Sequence edits at the interface of a nanobody with a bacterial target protein

The starting design was a 112-residue nanobody (VHH), modelled with all three CDR loops and part of its framework against a bacterial NADH:ubiquinone oxidoreductase intermediate-associated protein 30 domain-containing protein. All structures and binding effects were computed with a model, and none was measured.

Target sequence: MGTPARGSTSMTRQHHPLHHDPTEANAHWRSADDRVMGGVSVGEIKPQIIENTACTCLSGRVSLDNRGGFIQMKWPFESPFDASAYTGVFLDAWGNEETYNVHLRTHQLWLPWQSFRHSFNTNPAWQRFYLPFDEFTPHKTQAKLNLSRLKTLAIVAIGRAFTAEVCIKQLGFYTD

Starting nanobody sequence: EVQLVESGGGLVQAGGSLRLSCVASGISIGLDDMAWYRQPPGNERDWVATIGSGRTGYADSVKGRFTVSRDNAKNTLYLQMNSLEPEDTATYYCWDFDWAIWGQGTLVTVSS

Backbone model:
Amino acid sequence: MGTPARGSTSMTRQHHPLHHDPTEANAHWRSADDRVMGGVSVGEIKPQIIENTACTCLSGRVSLDNRGGFIQMKWPFESPFDASAYTGVFLDAWGNEETYNVHLRTHQLWLPWQSFRHSFNTNPAWQRFYLPFDEFTPHKTQAKLNLSRLKTLAIVAIGRAFTAEVCIKQLGFYTD
Amino acid sequence: EVQLVESGGGLVQAGGSLRLSCVASGISIGLDDMAWYRQPPGNERDWVATIGSGRTGYADSVKGRFTVSRDNAKNTLYLQMNSLEPEDTATYYCWDFDWAIWGQGTLVTVSS
Repeated sequence: MGTPARGSTSMTRQHHPLHHDPTEANAHWRSADDRVMGGVSVGEIKPQIIENTACTCLSGRVSLDNRGGFIQMKWPFESPFDASAYTGVFLDAWGNEETYNVHLRTHQLWLPWQSFRHSFNTNPAWQRFYLPFDEFTPHKTQAKLNLSRLKTLAIVAIGRAFTAEVCIKQLGFYTD
Repeated sequence: EVQLVESGGGLVQAGGSLRLSCVASGISIGLDDMAWYRQPPGNERDWVATIGSGRTGYADSVKGRFTVSRDNAKNTLYLQMNSLEPEDTATYYCWDFDWAIWGQGTLVTVSS
């Protein structure tokens, strides 16, 4: 092993968080679940302290009854957000060993089950995830992901019956 | 503060018409996915109509009778309801999918 430049830091990855104050983040997150489509899943979001770290947690029960199957916490952008200069989404997450998704929505999506999505697997320990935009896949839409006009980012528990518990302490975009 | 406020409900005879309004404040809804829902007395909230980027959608029970539209200059969502039937009696709510907020609702009563 040599000692030339910074080794694994040669990628020059930079982080651009959406928030710097956990209190402002907690006030910005919005809860939504499948009751808007007649489902029976019930989710809530709450501020928490986990491992001495302030965060926002999504918890609840996902049920497939009544053609439902999701709970989520959404980060709406106050105006269309241009993410085209970034490589992808980063997030710091803690959870109950279940699989969750990041959903992105643009102005071309108008039904709640449409999204561009990428999964991530939680552990009961804080982890940083990097989700490149080119790995997001469309769901129930023929639209192409338009990074110049993002409307929302959401953390979503979806697609099977389970108890959700996932917490986010930091969220944003990164560049390589 | 982000709010949606519905108005325009009231008592109307079967066959009549009403136009509901949903005025948004604290956000601009011009690019948002928006919907109307209704809750008949003693029942769950049902989807009525959605408006998004260049598309609208309607529940089968209202198709051809109801029209969703918006006026971005007034930051307002509309529901034009024609040929009303007693089964249309409900509290009508607007919903913003992007901000995940409901309005307070406006009551429509259709008498026979």

Numbering runs sequentially along each chain and follows no antibody scheme. In CDR1, L31 rested on target P80, and D33 formed salt bridges with target R105 and K151. In CDR2, S53 hydrogen-bonded to the backbone of target H107, and R55 lay against target W110. In CDR3, F97 met target K74 and P112, D98 paired with target K151 and touched T152, and W99 lay on target P76 and E78. Binder Y37, W95 and W102 gathered around target V36. Each design was made from the best one so far, called the incumbent, and compared with it.

The first design carried D32N in CDR1, where the aspartate only grazed target K151. The edit improved predicted binding and was kept. The asparagine was just as peripheral, but binder D98 gained a salt bridge with target R105, while binder W102 lost contact with target V36. The benefit may therefore have been indirect, with removal of one negative charge letting a nearby carboxylate pair more effectively.

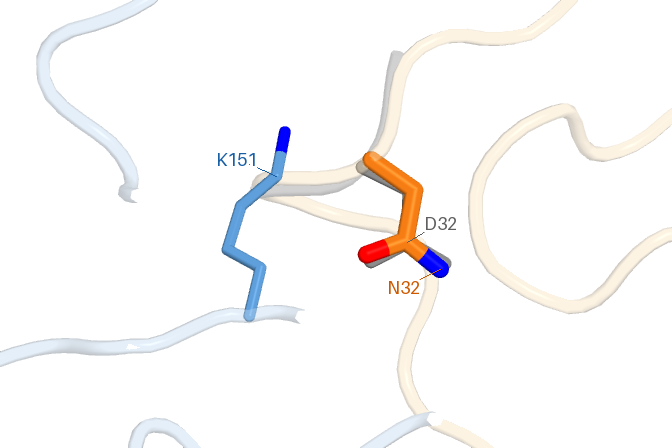
D32N beside target K151, with the old side chain in gray, the new one in orange and the target residue in blue. These views use one predicted model apiece and draw its polar contacts as dashes; only those that persist from model to model count as bonds in the text.

G52H placed a histidine at a CDR2 position that had no consistent contact with the target. The call for this edit was that predicted binding stayed about flat, and the incumbent stood. The histidine lay against target W110 and hydrogen-bonded to its backbone. These contacts may have only repaid the cost of burying a polar ring or replacing a flexible glycine.

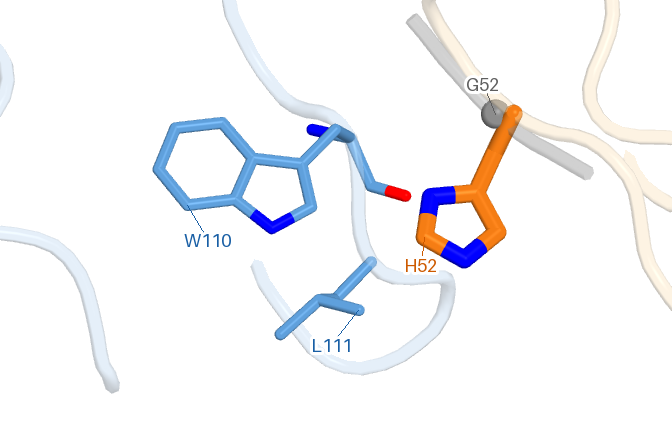
G52H with target W110 and L111.

A100P altered a CDR3 alanine that lightly brushed target R30, S31, A32 and K74. Under this edit, modelled binding was far worse, and alanine was retained. The nanobody could no longer be placed reliably, so no new contacts could be assigned. Proline restricts the backbone and removes an amide hydrogen, either of which could have disturbed the loop carrying binder F97, D98 and W99.

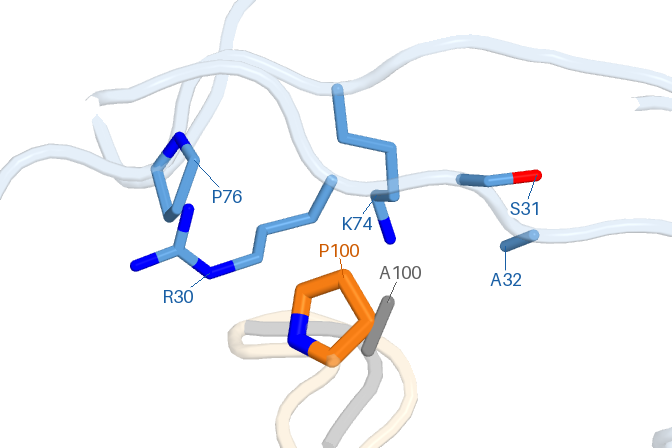
A100P with target R30, S31, A32, K74 and P76.

S53G removed a CDR2 side chain that, in this incumbent, only skimmed target H107 and W110. Per the model, the edit probably made little difference to affinity, and it was not adopted. The glycine remained at the fringe of target W110, and the serine had apparently contributed little.

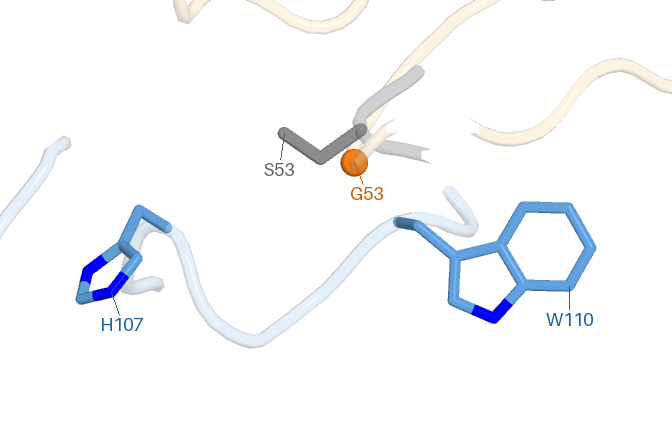
S53G with target H107 and W110.

D98L replaced the CDR3 aspartate that formed salt bridges with target R105 and K151 and rested on T152. Predicted binding worsened greatly, and the edit was dropped. The model found no dependable arrangement for the complex. Leucine branches much as aspartate does but carries no charge, so it probably left the target's basic side chains without an important partner.

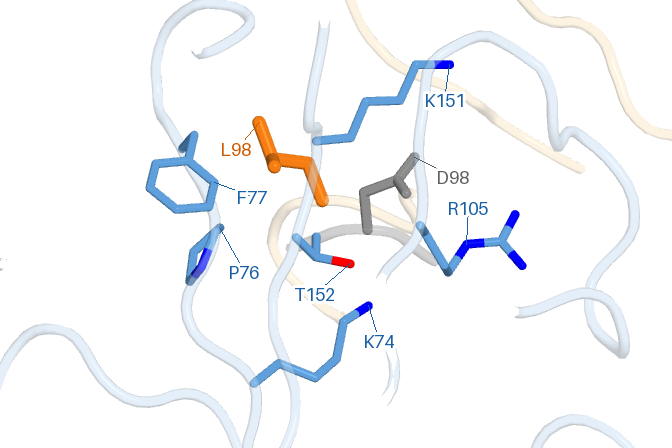
D98L with target R105, K151, T152 and their neighbours.

G57L added a side chain at another CDR2 glycine with no regular target contact. Here the model's call was that binding went up, and the edit joined D32N in the incumbent. The leucine settled against target L111. Contact between aliphatic side chains shields both from water, which plausibly explained the gain.

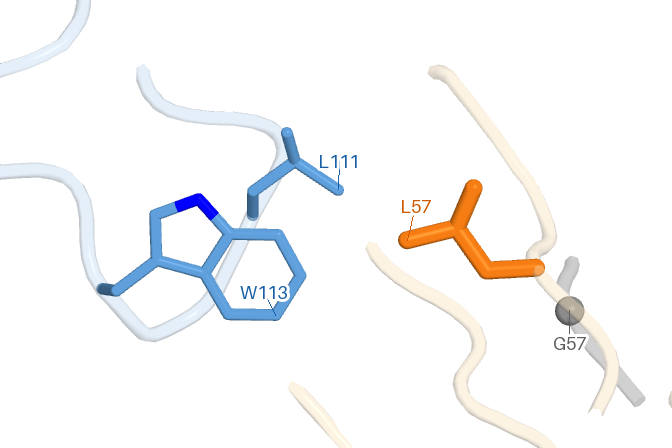
G57L with target L111 and W113.

S53G was then tried on the new incumbent, in which the serine hydrogen-bonded to the backbone of target H107. Under the edit, computed binding was essentially unaffected, and serine stayed. The glycine gave up that bond and only grazed target W110. A hydrogen bond at the edge of an interface competes with water, and this one seemed to be worth little.

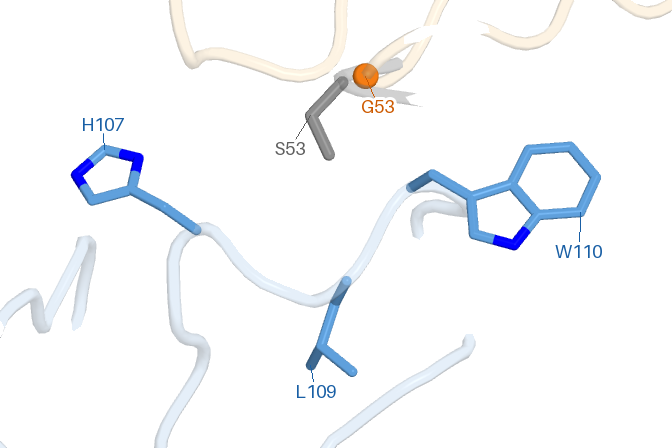
S53G with target H107, L109 and W110.

G52W and R55H were made together in CDR2, where G52 had marginal contact with target W110 and R55 lay against it. According to the model, the pair probably lowered affinity sharply, and neither edit was kept. W52 hydrogen-bonded to the backbone of target W110 and pressed on W110 and L111, while H55 stayed on W110. However, binder L57 lost target L111, and binder D98 lost target T152. The bulky tryptophan may have displaced a useful leucine contact, although the effects of the two edits could not be separated.

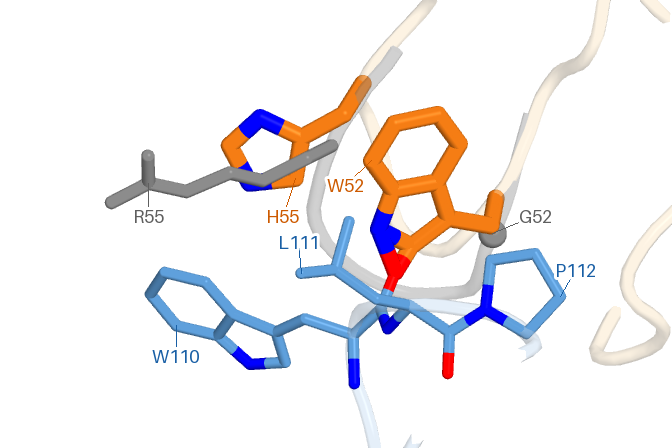
G52W and R55H with target W110, L111 and P112.

G54P changed a CDR2 glycine that did not consistently reach the target. The edit weakened predicted binding and was set aside. The proline did contact target W110, so the contacts alone did not account for the loss. The turn may have needed backbone angles that glycine allows and proline does not.

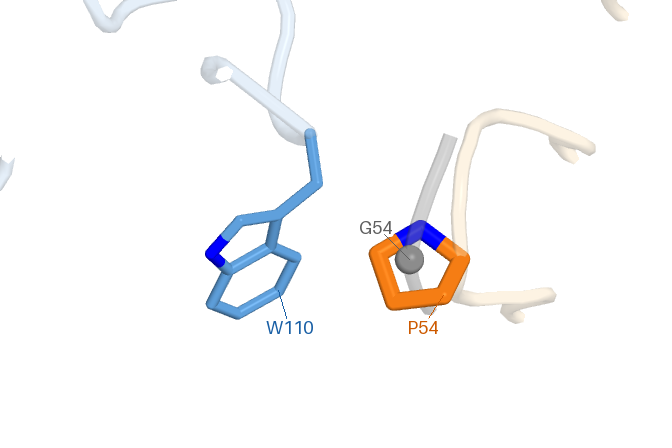
G54P with target W110.

L57W enlarged the CDR2 residue that rested on target L111. The computed call was that binding went down, and leucine remained. The tryptophan touched both W110 and L111 of the target, yet the wider contact did not help. Its large, rigid ring presumably fitted this surface less comfortably than leucine.

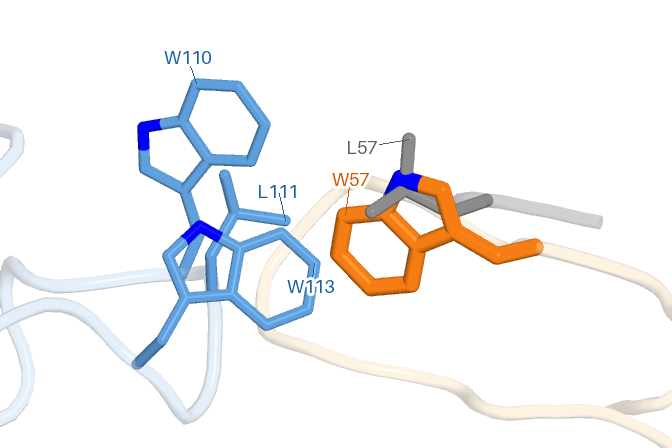
L57W with target W110, L111 and W113.

D33T replaced the CDR1 aspartate that formed salt bridges with target R105 and K151. Under this edit, predicted binding was better, and it was carried forward with D32N and G57L. The threonine hydrogen-bonded to target R105 and the W110 backbone, and nestled against W110 and P112. Binder L31 gained contact with target P80 and R149, binder D98 traded packing on target T152 for a backbone hydrogen bond, and binder F97 lost its backbone bond to target K74. With a hydroxyl and a methyl group, threonine may have suited this boundary between charged and nonpolar surfaces, especially as D98 still supplied a carboxylate.

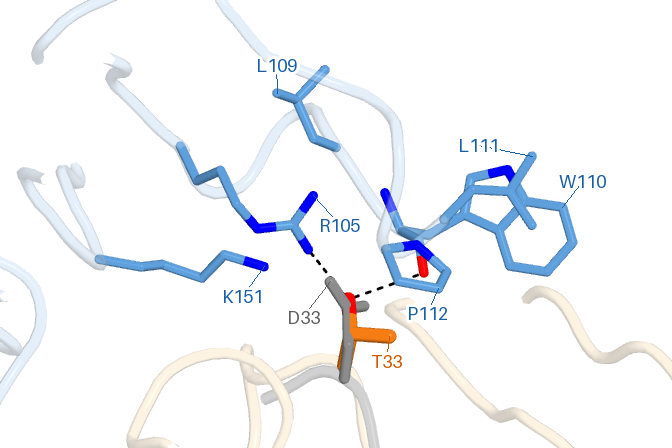
D33T among target residues including R105, W110, P112 and K151.

D98Q put a neutral amide in place of the carboxylate paired with target R105 and K151, at a residue that also made a backbone hydrogen bond to target T152. Per the model, it probably lowered affinity, and the incumbent was unchanged. The glutamine hydrogen-bonded to the backbone of target F77 and lay against K151 and T152, but the salt bridges were gone. Binder F97 regained its bond to target K74, whereas T33 lost its bond to target R105 and L31 lost contacts with target R149 and K151. Together with D98L, this suggested that the position needed negative charge, for which polarity was only a partial substitute.

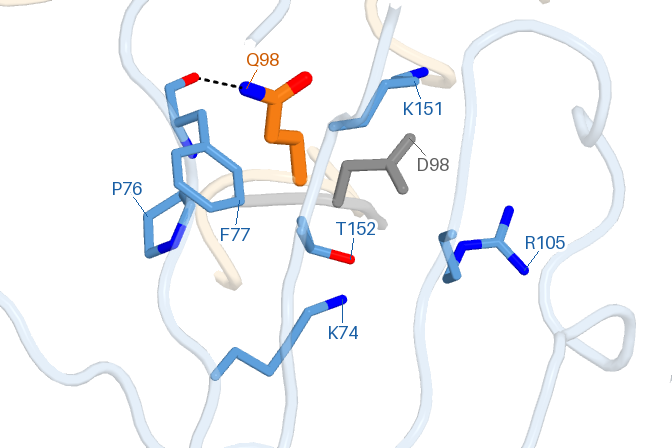
D98Q among target residues including F77, R105, K151 and T152.

R55K exchanged the CDR2 arginine lying on target W110 for another basic residue. The edit left predicted binding about where it had been and was not retained. Lysine lay on the same tryptophan, implying that the contact did not depend on arginine's guanidinium group.

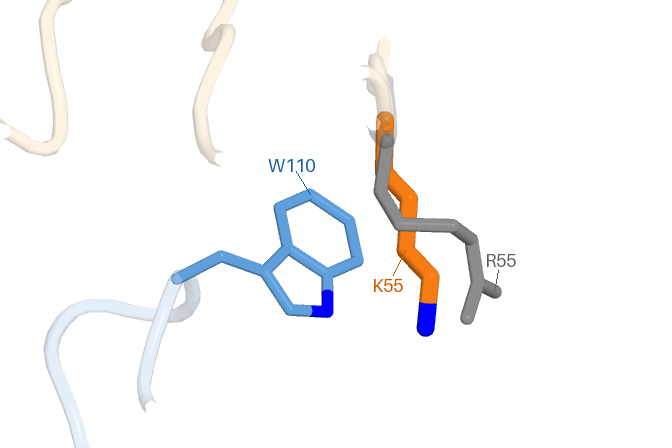
R55K with target W110.

T33L and R55E were combined in one design. Binder T33 had hydrogen-bonded to target R105 and the W110 backbone while touching W110 and P112, and binder R55 had rested on W110. The call was that predicted binding fell steeply, and both edits were discarded. L33 contacted target W110, L111 and P112 without the threonine's hydrogen bonds, and E55 remained on W110. Binder L31 left target P80 and R149, and binder D98 reverted from a backbone bond with target T152 to simple packing. The lost hydroxyl, the added bulk or the charge reversal could each have contributed.

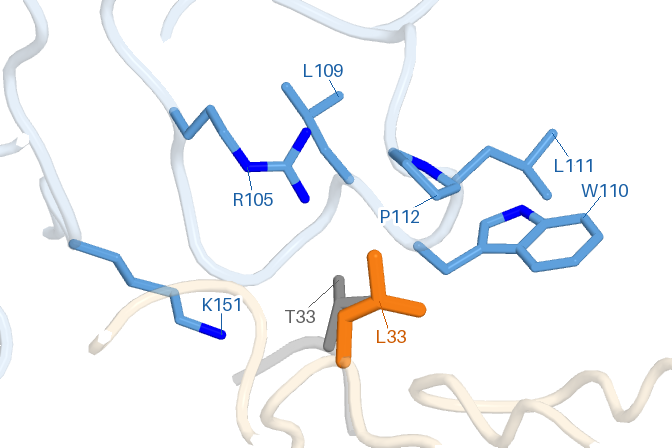
T33L among target residues including R105, W110, L111 and P112.

R55W and D98E were also made together. Binder R55 had lain on target W110, while binder D98 had paired with target R105 and K151 and made a backbone bond to T152. Under these edits, modelled binding was better, and both were kept. The nanobody shifted on the target, and W55 lay against target M37, L111, P112 and W113. E98 preserved the salt bridges, packed along target R105 and K151, and hydrogen-bonded to T152. Binder L31 moved from target P80, R149 and K151 to W110, and framework W47 gained contact with target R35 and V36. An aromatic ring on a hydrophobic patch and a carboxylate with longer reach were both plausible benefits, but neither edit was tested alone.

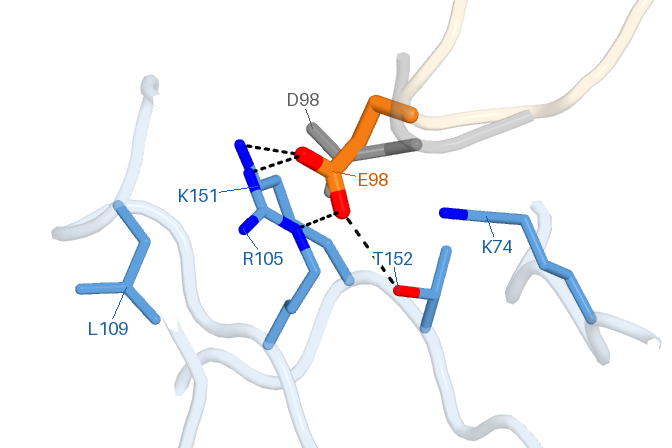
D98E with target K74, R105, L109, K151 and T152.

This design was the best overall, carrying D32N, D33T, R55W, G57L and D98E. Its predicted binding was far better than that of the starting design, and its interface was modelled with confidence.

Final nanobody sequence: EVQLVESGGGLVQAGGSLRLSCVASGISIGLNTMAWYRQPPGNERDWVATIGSGWTLYADSVKGRFTVSRDNAKNTLYLQMNSLEPEDTATYYCWDFEWAIWGQGTLVTVSS

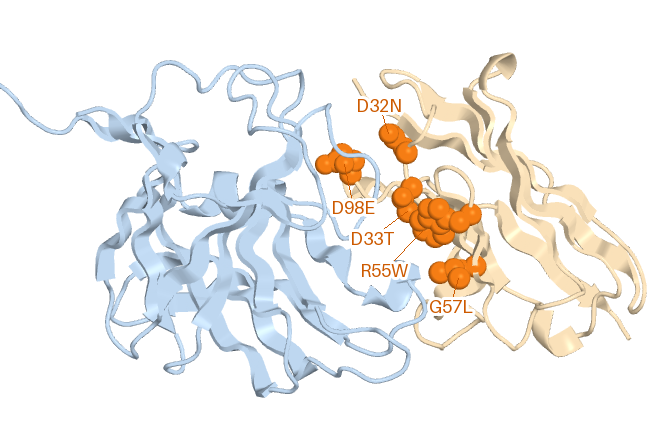
The whole final complex, with the target in pale blue, the binder in pale orange and the side chains that differ from the start as orange spheres.

Taken together, the predictions favored a binder that met the target's basic R105 and K151 with an acidic side chain at position 98. Acids were not favored throughout that region, since neutral asparagine at binder position 32 and small, hydrogen-bonding threonine at 33 each did better than aspartate. The hydrophobic patch formed by target M37 and W110 to W113 favored a medium-sized aliphatic residue at binder position 57, whose leucine ended on target M37. It also accommodated tryptophan at 55, at least alongside E98.

Much of the remaining interface came from unedited residues, whose preferences went untested. Binder Y37, W47, T50, W95 and F97 enclosed target V36 with largely aromatic packing and hydrogen bonds to its backbone, while W99, A100 and I101 ran along target R30. The predictions disfavored neutral replacements at binder position 98, proline at 54 or 100, tryptophan at 57, and the pairs G52W with R55H and T33L with R55E. They also gave no reward for simply adding CDR2 contacts with target W110.